An arginine on one of the target's helices is the landmark of this site, its long, charged side chain set among leucines, alanines and a few acidic residues. The target is a glyoxalase from Actinomycetes, possibly a single domain of it, and the binder was a 73-residue, three-helix miniprotein. No affinities were measured: every structure and outcome here is a prediction.

Target sequence: MTDHTIPVPAGLHLSVVAVDCAEPLALAGFWAALLGGTVEPDASGDATVHGPEGTTIDFGRVPEGKTVKNRVHLDLRCTEFDDAVDIALRLGATLADDIYAGGSWQVLRDPEGNEFCILRPRAENSPES

Starting binder: QTFLERMANYAKLKSIKQLEELAARLQGLINLKSKRMAEGKDYEKYKRLRNNAMADRAVVMKELKRQRAAAAQ

The two are predicted to dock like this:
Amino acid sequence: MTDHTIPVPAGLHLSVVAVDCAEPLALAGFWAALLGGTVEPDASGDATVHGPEGTTIDFGRVPEGKTVKNRVHLDLRCTEFDDAVDIALRLGATLADDIYAGGSWQVLRDPEGNEFCILRPRAENSPES
Amino acid sequence: QTFLERMANYAKLKSIKQLEELAARLQGLINLKSKRMAEGKDYEKYKRLRNNAMADRAVVMKELKRQRAAAAQ
């Protein structure tokens, strides 16, 4: 009997999302404040965000700027959609309605122009979710 | 940890110029929410959102004042 599945390498997992940026401390500050995490700076000027449920985002300084829309972006889920969007705006995000304005989710840009989404809560038998 | 505490920690990671820019953006949000309140729809929601932006701006301005005073020494 042949096994038709290819085994996953032992211990391979998504550990960290890395973000290249101009201002690692300030950008990490934005994401830590948004997610409710902490900022761990290092001696090189890079920084890590430690999220409340084990999420880790590394911020590393690079000399090049962002010139085109990212092809990878983070999606955030929340319990209170309007409040989450408002918090992001107060921290310095901007709306990215030029990308999507359909209302089912909100596309935003962080302070360095990285696109991300805030998603509505998943419905669980509530038509007003 | 409250959101105002998170805003205060975040503000400490910013330069004077970045704090000035954030304060200006928060003032813009205050103005937008005030305009929504004047339009009448969802008044209590926009009042709450305006008050939140006002509280955040106060925290940012406190840190900006602290950094300006330190730079003047």
């Amino acid at each position: 009997m042949t096994d038709h599945t290819i085994p996953v390498p032992a211990g391979l997992h998504l550990s960290v999302v890395a973000v290249d940026c101009a201002e690692p401390l300030a950008l990490a500050g934005f994401w830590a404040a948004l997610l409710g995490g902490t900022v761990e700076p290092d001696a090189s000027g890079d920084a890590t965000v430690h999220g409340p449920e084990g999420t880790t985002i590394d911020f590393g300084r690079v000399p090049e700027g962002k010139t085109v829309k990212n092809r990878v972006h983070l999606d955030l889920r929340c319990t209170e959609f309007d409040d989450a969007v408002d918090i992001a705006l107060r921290l310095g995000a901007t709306l990215a309605d030029d990308i999507y304005a359909g209302g089912s989710w909100q596309v935003l840009r962080d302070p360095e122009g990285n696109e991300f989404c805030i998603l509505r809560p998943r419905a669980e038998n509530s038509p007003e979710s | 940890q409250t959101f105002l505490e998170r805003m205060a920690n975040y503000a400490k990671l910013k330069s004077i110029k970045q704090l000035e820019e954030l304060a200006a953006r928060l003032q813009g949000l205050i103005n937008l929410k005030s305009k929504r309140m004047a339009e009448g729809k969802d008044y209590e929601k926009y009042k709450r959102l305006r008050n939140n932006a006002m509280a955040d701006r106060a925290v940012v301005m406190k840190e900006l004042k602290r950094q300006r005073a330190a730079a003047a020494q």

The binder's first helix lay across a mostly nonpolar patch that included the target's Ala33 and Leu91, while its second and third approached that arginine, Arg90. Each mutant was made from the running best, initially the starting binder.

The first mutant was Leu13Lys+Arg48Asp. The binder's Leu13 had packed against the target's Leu25 and Val39, and its Arg48 had formed a salt bridge with the target's Asp83. Once these changes were introduced, the predicted interaction weakened sharply. No reliable pose emerged. Charge on a greasy patch and an acid facing another acid were both plausible causes.

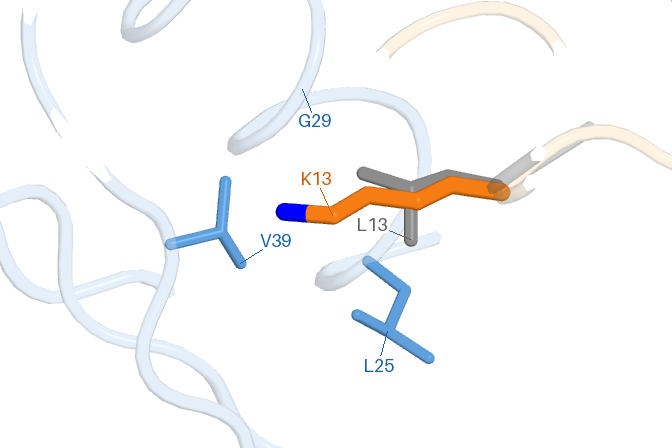
Leu13Lys overlaid on the earlier pose near the target's Leu25 and Val39, with the old side chain gray, the new one orange and target residues blue. Dashes in these pictures mark polar contacts in a single prediction; the text goes by what most predictions agree on, which may be fewer bonds.

In Arg25Phe+Lys33Tyr, the binder's Arg25 had hydrogen-bonded to the target backbone at Leu89 and Ala93, while its Lys33 had only grazed the target's Asp86. With this pair in the binder, predicted affinity fell steeply. The binder docked differently, putting Phe25 on the target's Gly29, Phe30, Ala33 and Leu91, with Tyr33 brushing the target's Gly92. Phenylalanine's side chain cannot donate hydrogen bonds, which may have unseated the original pose.

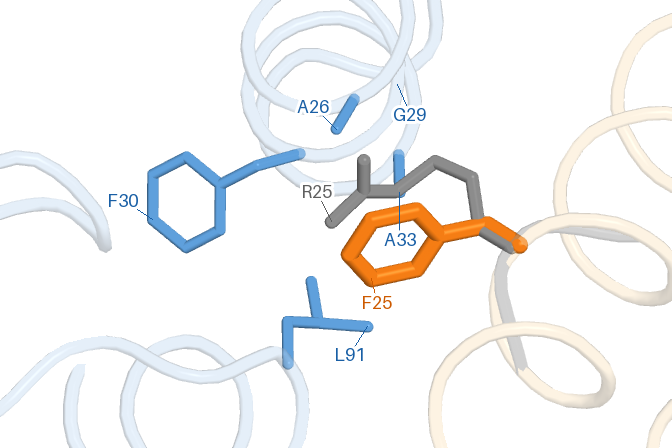
Arg25Phe near the target's Phe30, Ala33 and Leu91, with the old binder overlaid on the new pose.

Asp56Glu lengthened an acid in the third helix that had packed and formed a salt bridge with the target's Arg90. It made predicted binding much weaker, leaving no dependable pose. Since the charge was unchanged, the extra methylene probably did not fit.

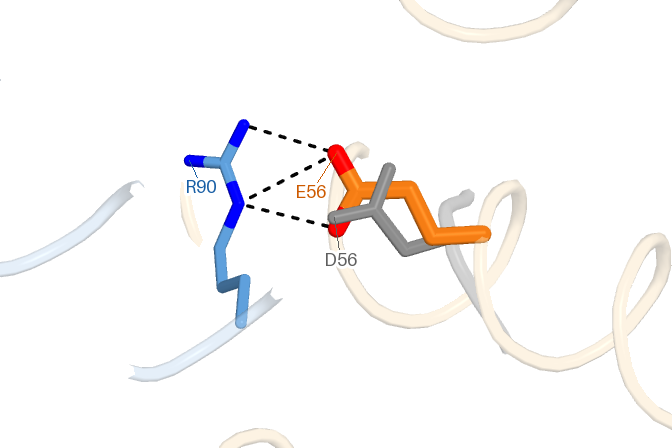
Asp56Glu beside the target's Arg90.

Arg6Trp replaced a first-helix residue that had hydrogen-bonded to the backbone of the target's Ala33 and touched its Gly36. The modelled interaction suffered badly. Tryptophan rested on the target's Ala32 and Ala33, while the binder's Met7, Tyr10 and Leu13 each lost packing, suggesting that the bulky ring pried the helix away.

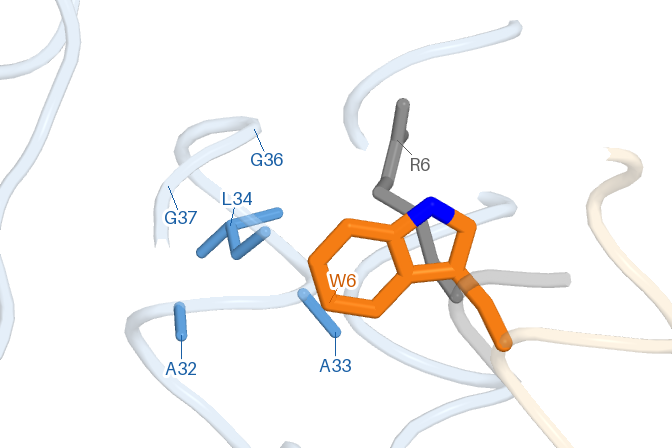
Arg6Trp near the target's Ala32, Ala33 and Gly36.

Leu13Lys was then tried alone, again replacing the leucine that sat on the target's Leu25 and Val39. It produced weaker predicted binding. The lysine only skimmed Val39, as might be expected of a charged group on a nonpolar surface. The earlier pair had fared worse still, so Arg48Asp had probably added harm of its own.

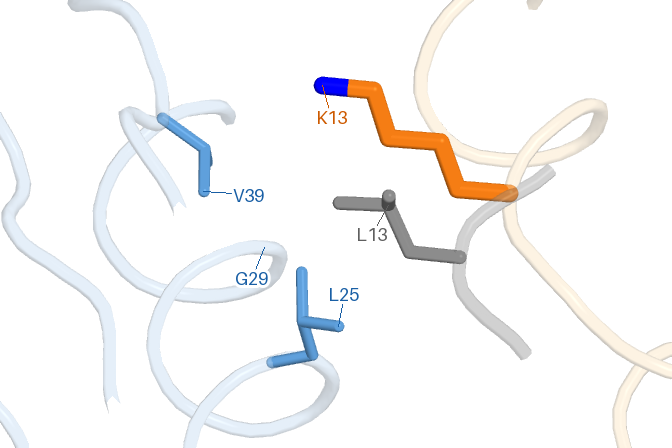
Leu13Lys near the target's Leu25 and Val39.

Leu29Arg+Arg48Gln altered the binder's Leu29, which had packed on the target's Leu89 and Arg90, along with the salt-bridge partner of the target's Asp83. Predicted affinity decreased greatly relative to the running best. Arg29 paired with the target's Asp86, Gln48 made no lasting contact, and the binder's Leu49 and Arg6 lost packing. The new salt bridge apparently could not repay those losses.

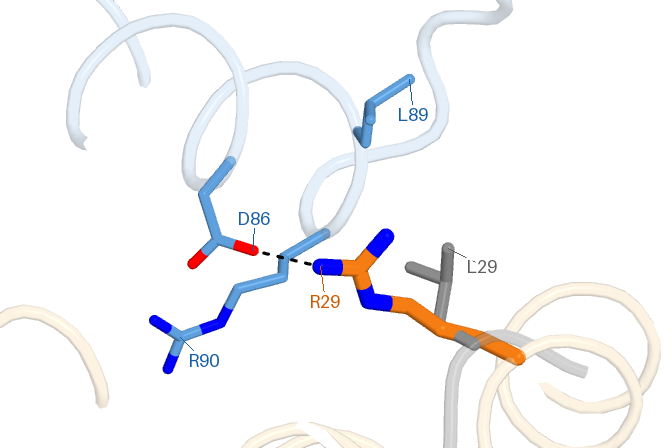
Leu29Arg near the target's Asp86, Leu89 and Arg90.

Phe3Lys removed a first-helix ring that had lain against the target's Ile87, Arg90 and Leu91. Once it was introduced, the computed interaction weakened greatly. Lysine found no steady partner, and the binder's Arg6 and Leu13 lost contacts too, so the ring had probably anchored the helix.

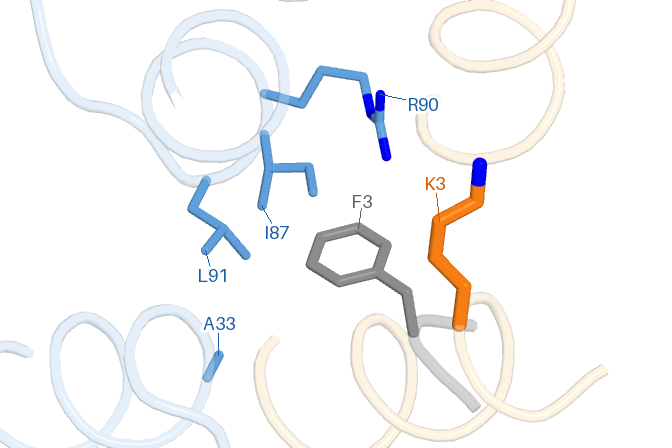
Phe3Lys near the target's Ile87, Arg90 and Leu91.

Leu26Tyr enlarged a second-helix residue that had packed on the target's Arg90. With tyrosine there, predicted affinity dropped sharply, and no convincing pose was found. The space beside the arginine may have been too tight for a ring.

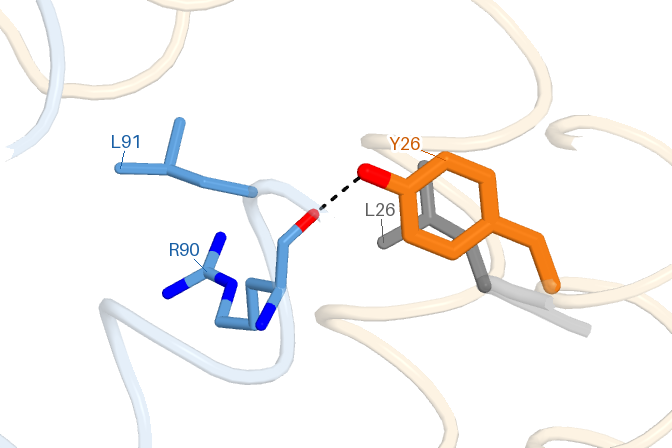
Leu26Tyr near the target's Arg90 and Leu91.

Phe3Ala+Leu29Glu changed the ring lying on the target's Ile87, Arg90 and Leu91 and the leucine touching its Leu89 and Arg90. Together they made predicted binding far weaker, with no trustworthy pose. Both removed nonpolar surface, and their effects could not be separated.

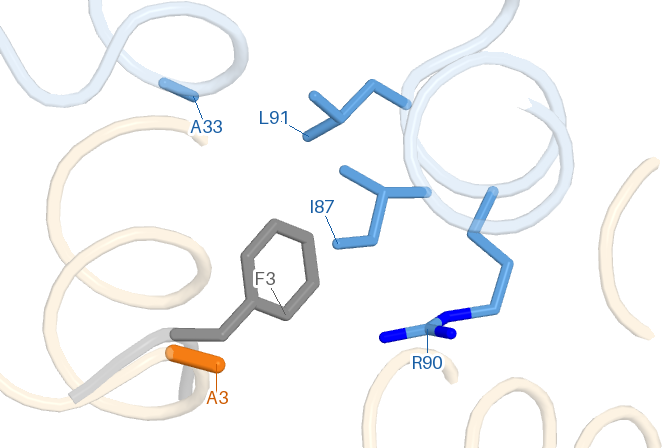
Phe3Ala overlaid on the earlier pose near the target's Ile87, Arg90 and Leu91.

Next came Tyr10Phe+Leu22Gln. The binder's Tyr10 had packed on the target's Gly29, Phe30, Ala33 and Leu91 and hydrogen-bonded to the Leu91 backbone; its Leu22 had lightly touched the target's Arg90, Leu91 and Gly92. The predicted interaction suffered heavily. Phe10 shifted toward the target's Ala32 and Val39, Gln22 bonded to the target's Arg90 backbone, and the binder's Arg6 switched backbone partners. The tyrosine hydroxyl may have held the helix in register, though Leu22Gln could also have been responsible.

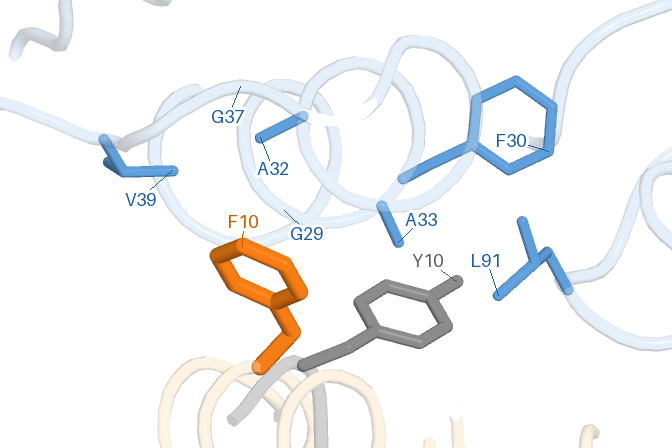
Tyr10Phe near the target's Gly29, Ala33, Val39 and Leu91.

Tyr10Trp+Leu26Asn replaced the same tyrosine, bonded to the target's Leu91, and the leucine resting on its Arg90. The result was much weaker predicted binding, without a reliable pose. Tryptophan is larger and lacks the hydroxyl, while asparagine offers little nonpolar surface; either could have mattered.

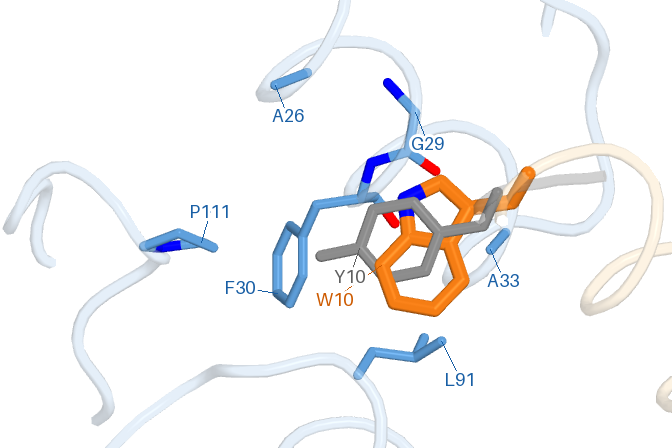
Tyr10Trp near the target's Gly29, Phe30, Ala33 and Leu91.

In Ala53Met+Asp56Gln, the binder's Ala53 had just reached the target's Arg90, with which its Asp56 formed a salt bridge. Computed affinity fell far below that of the running best, and the pose was uncertain. Both side chains grew, so crowding around the arginine seemed likely.

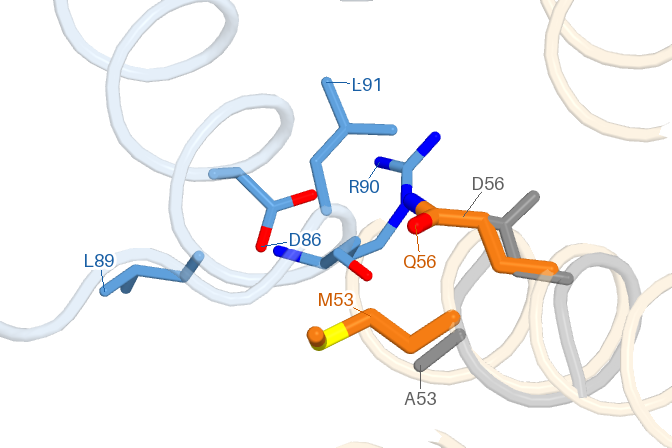
Ala53Met+Asp56Gln overlaid on the earlier pose near the target's Asp86 and Arg90.

Leu26Glu put an acid where leucine had packed against the target's Arg90. Once it was introduced, the predicted interaction weakened. Glutamate made only glancing contact and no salt bridge, suggesting that this position suited packing along the arginine better than pairing with its charge.

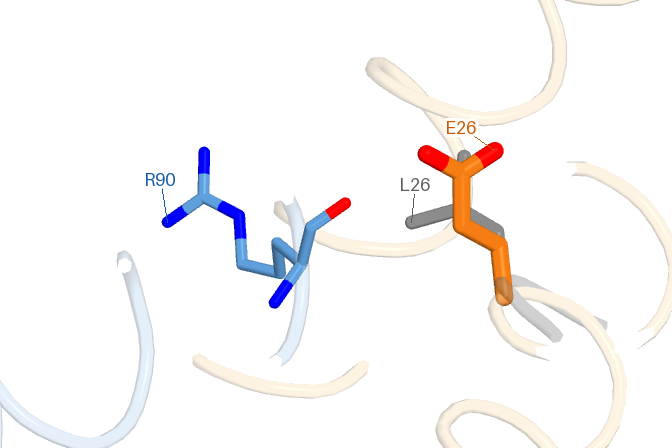
Leu26Glu beside the target's Arg90.

Phe3Tyr+Arg6Val changed the ring on the target's Ile87, Arg90 and Leu91 and the arginine bonded to its Ala33 backbone. Predicted affinity roughly held, and the running best was kept. Tyr3 packed on and hydrogen-bonded to the target's Arg90, Val6 packed on its Ala33, and the binder's Leu13 lost touch with the target's Val39. Gains and losses may have cancelled.

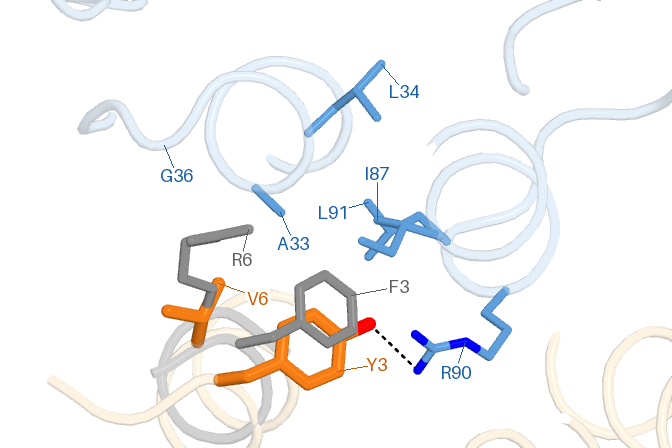
Phe3Tyr+Arg6Val near the target's Ala33, Arg90 and Leu91.

Arg25His+Asn31Asp altered two second-helix residues: Arg25 had bonded to the target backbone at Leu89 and Ala93 and packed on its Gly92, while Asn31 had no steady target contact. The pair made predicted binding stronger and became the running best. His25 kept the arginine's contacts and Asp31 stayed clear of the target, while the binder's Arg48 lost its salt bridge and its Arg6 left the target's Gly36. The contacts did not explain the gain. A less flexible donor may have helped, but neither change was tested alone.

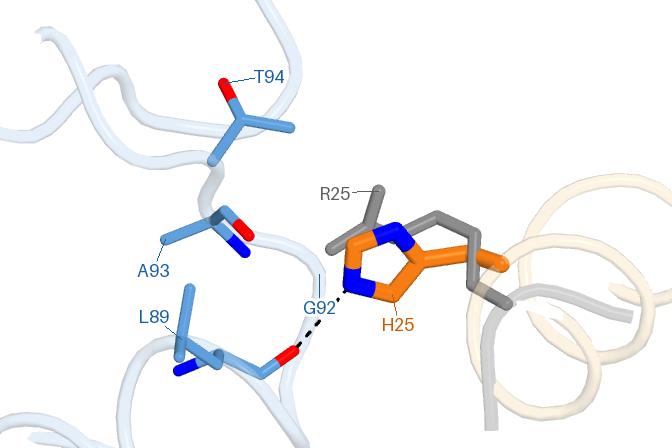
Arg25His near the target's Leu89, Gly92 and Ala93.

Lys14Tyr, made on this new background, replaced a binder loop residue that had grazed the target's Ala26. The modelled interaction suffered. Tyrosine packed on that alanine, but the binder's Leu29 came off the target's Arg90. That slip need not have been the cause, and the contacts left the decline unexplained.

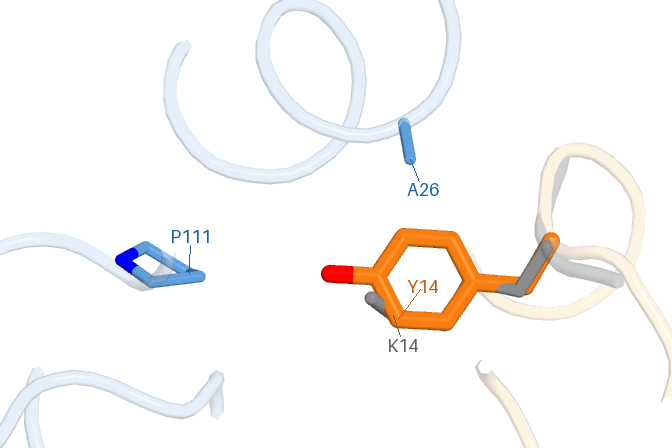
Lys14Tyr near the target's Ala26 and Pro111.

Asp56Ser shortened the side chain that had formed a salt bridge with the target's Arg90. It produced tighter predicted binding and was carried forward. Serine hydrogen-bonded to Arg90, the binder's Met7 gained packing on it, and the binder's Asn52 added hydrogen bonds to both Arg90 and the target's Asp86, although Leu29 again left the arginine. Given how glutamate and glutamine had fared, small size probably mattered more here than charge.

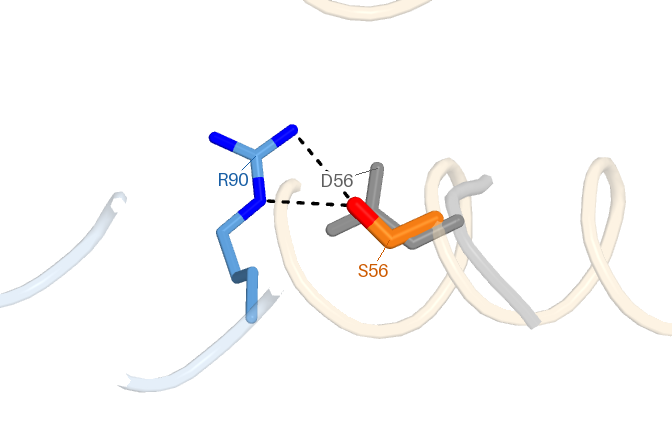
Asp56Ser beside the target's Arg90.

Phe3Leu+Leu26Lys changed two residues that had packed on the target's Arg90, with Phe3 also covering its Ile87 and Leu91. Predicted affinity decreased sharply relative to the running best, and no credible pose remained. Lysine may have been repelled by the arginine, and leucine may have covered too little of the ring's footprint.

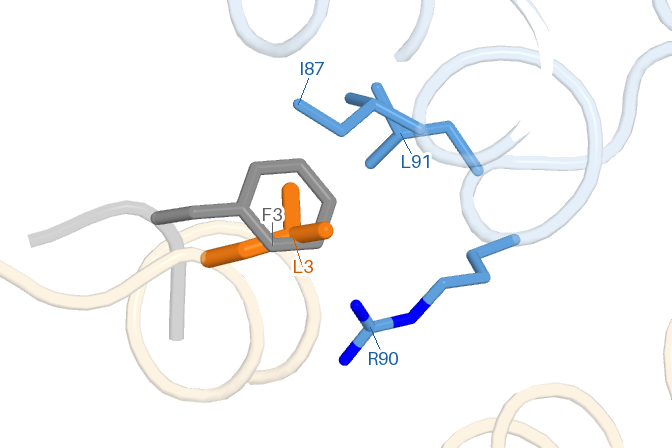
Phe3Leu near the target's Ile87, Arg90 and Leu91.

The best design overall was Arg25His+Asn31Asp+Asp56Ser, which had a confidently modelled interface and was predicted to bind better than the starting binder.

Final binder: QTFLERMANYAKLKSIKQLEELAAHLQGLIDLKSKRMAEGKDYEKYKRLRNNAMASRAVVMKELKRQRAAAAQ

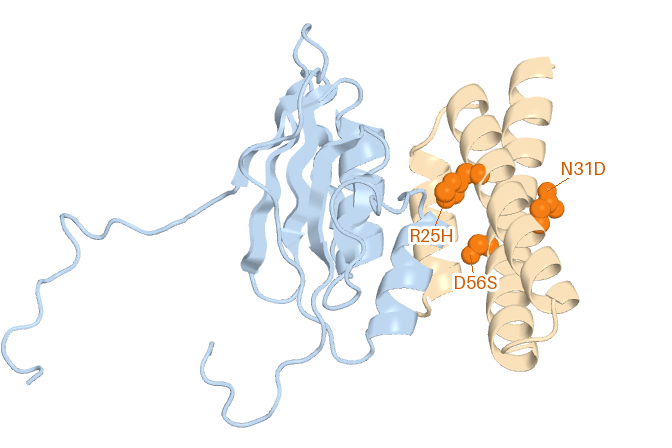
The final complex, with the target pale blue, the binder pale orange and the changed side chains as orange spheres.

The predictions favored a binder that fitted closely around the target's Arg90 and covered the neighboring nonpolar patch. On the first helix, that meant an aromatic ring at position 3, leucine at 13 and tyrosine at 10, bonded to the target's Leu91 backbone, although position 10 was never varied alone. On the second, it meant a hydrogen-bond donor such as histidine at 25, facing the target's Leu89 and Ala93 backbone, with leucine at 26 and probably at 29. On the third, it meant a small polar residue at 56, with the binder's Asn52 linking the target's Asp86 and Arg90.

The predictions disfavored lysine at binder positions 3 and 13, glutamate at 26, bulky rings at 6 and 26, tyrosine at 14, and longer side chains at 56. Salt bridges were no guide in themselves: the final design had given up those from positions 48 and 56, and snug packing with well-placed hydrogen bonds appeared to count for more.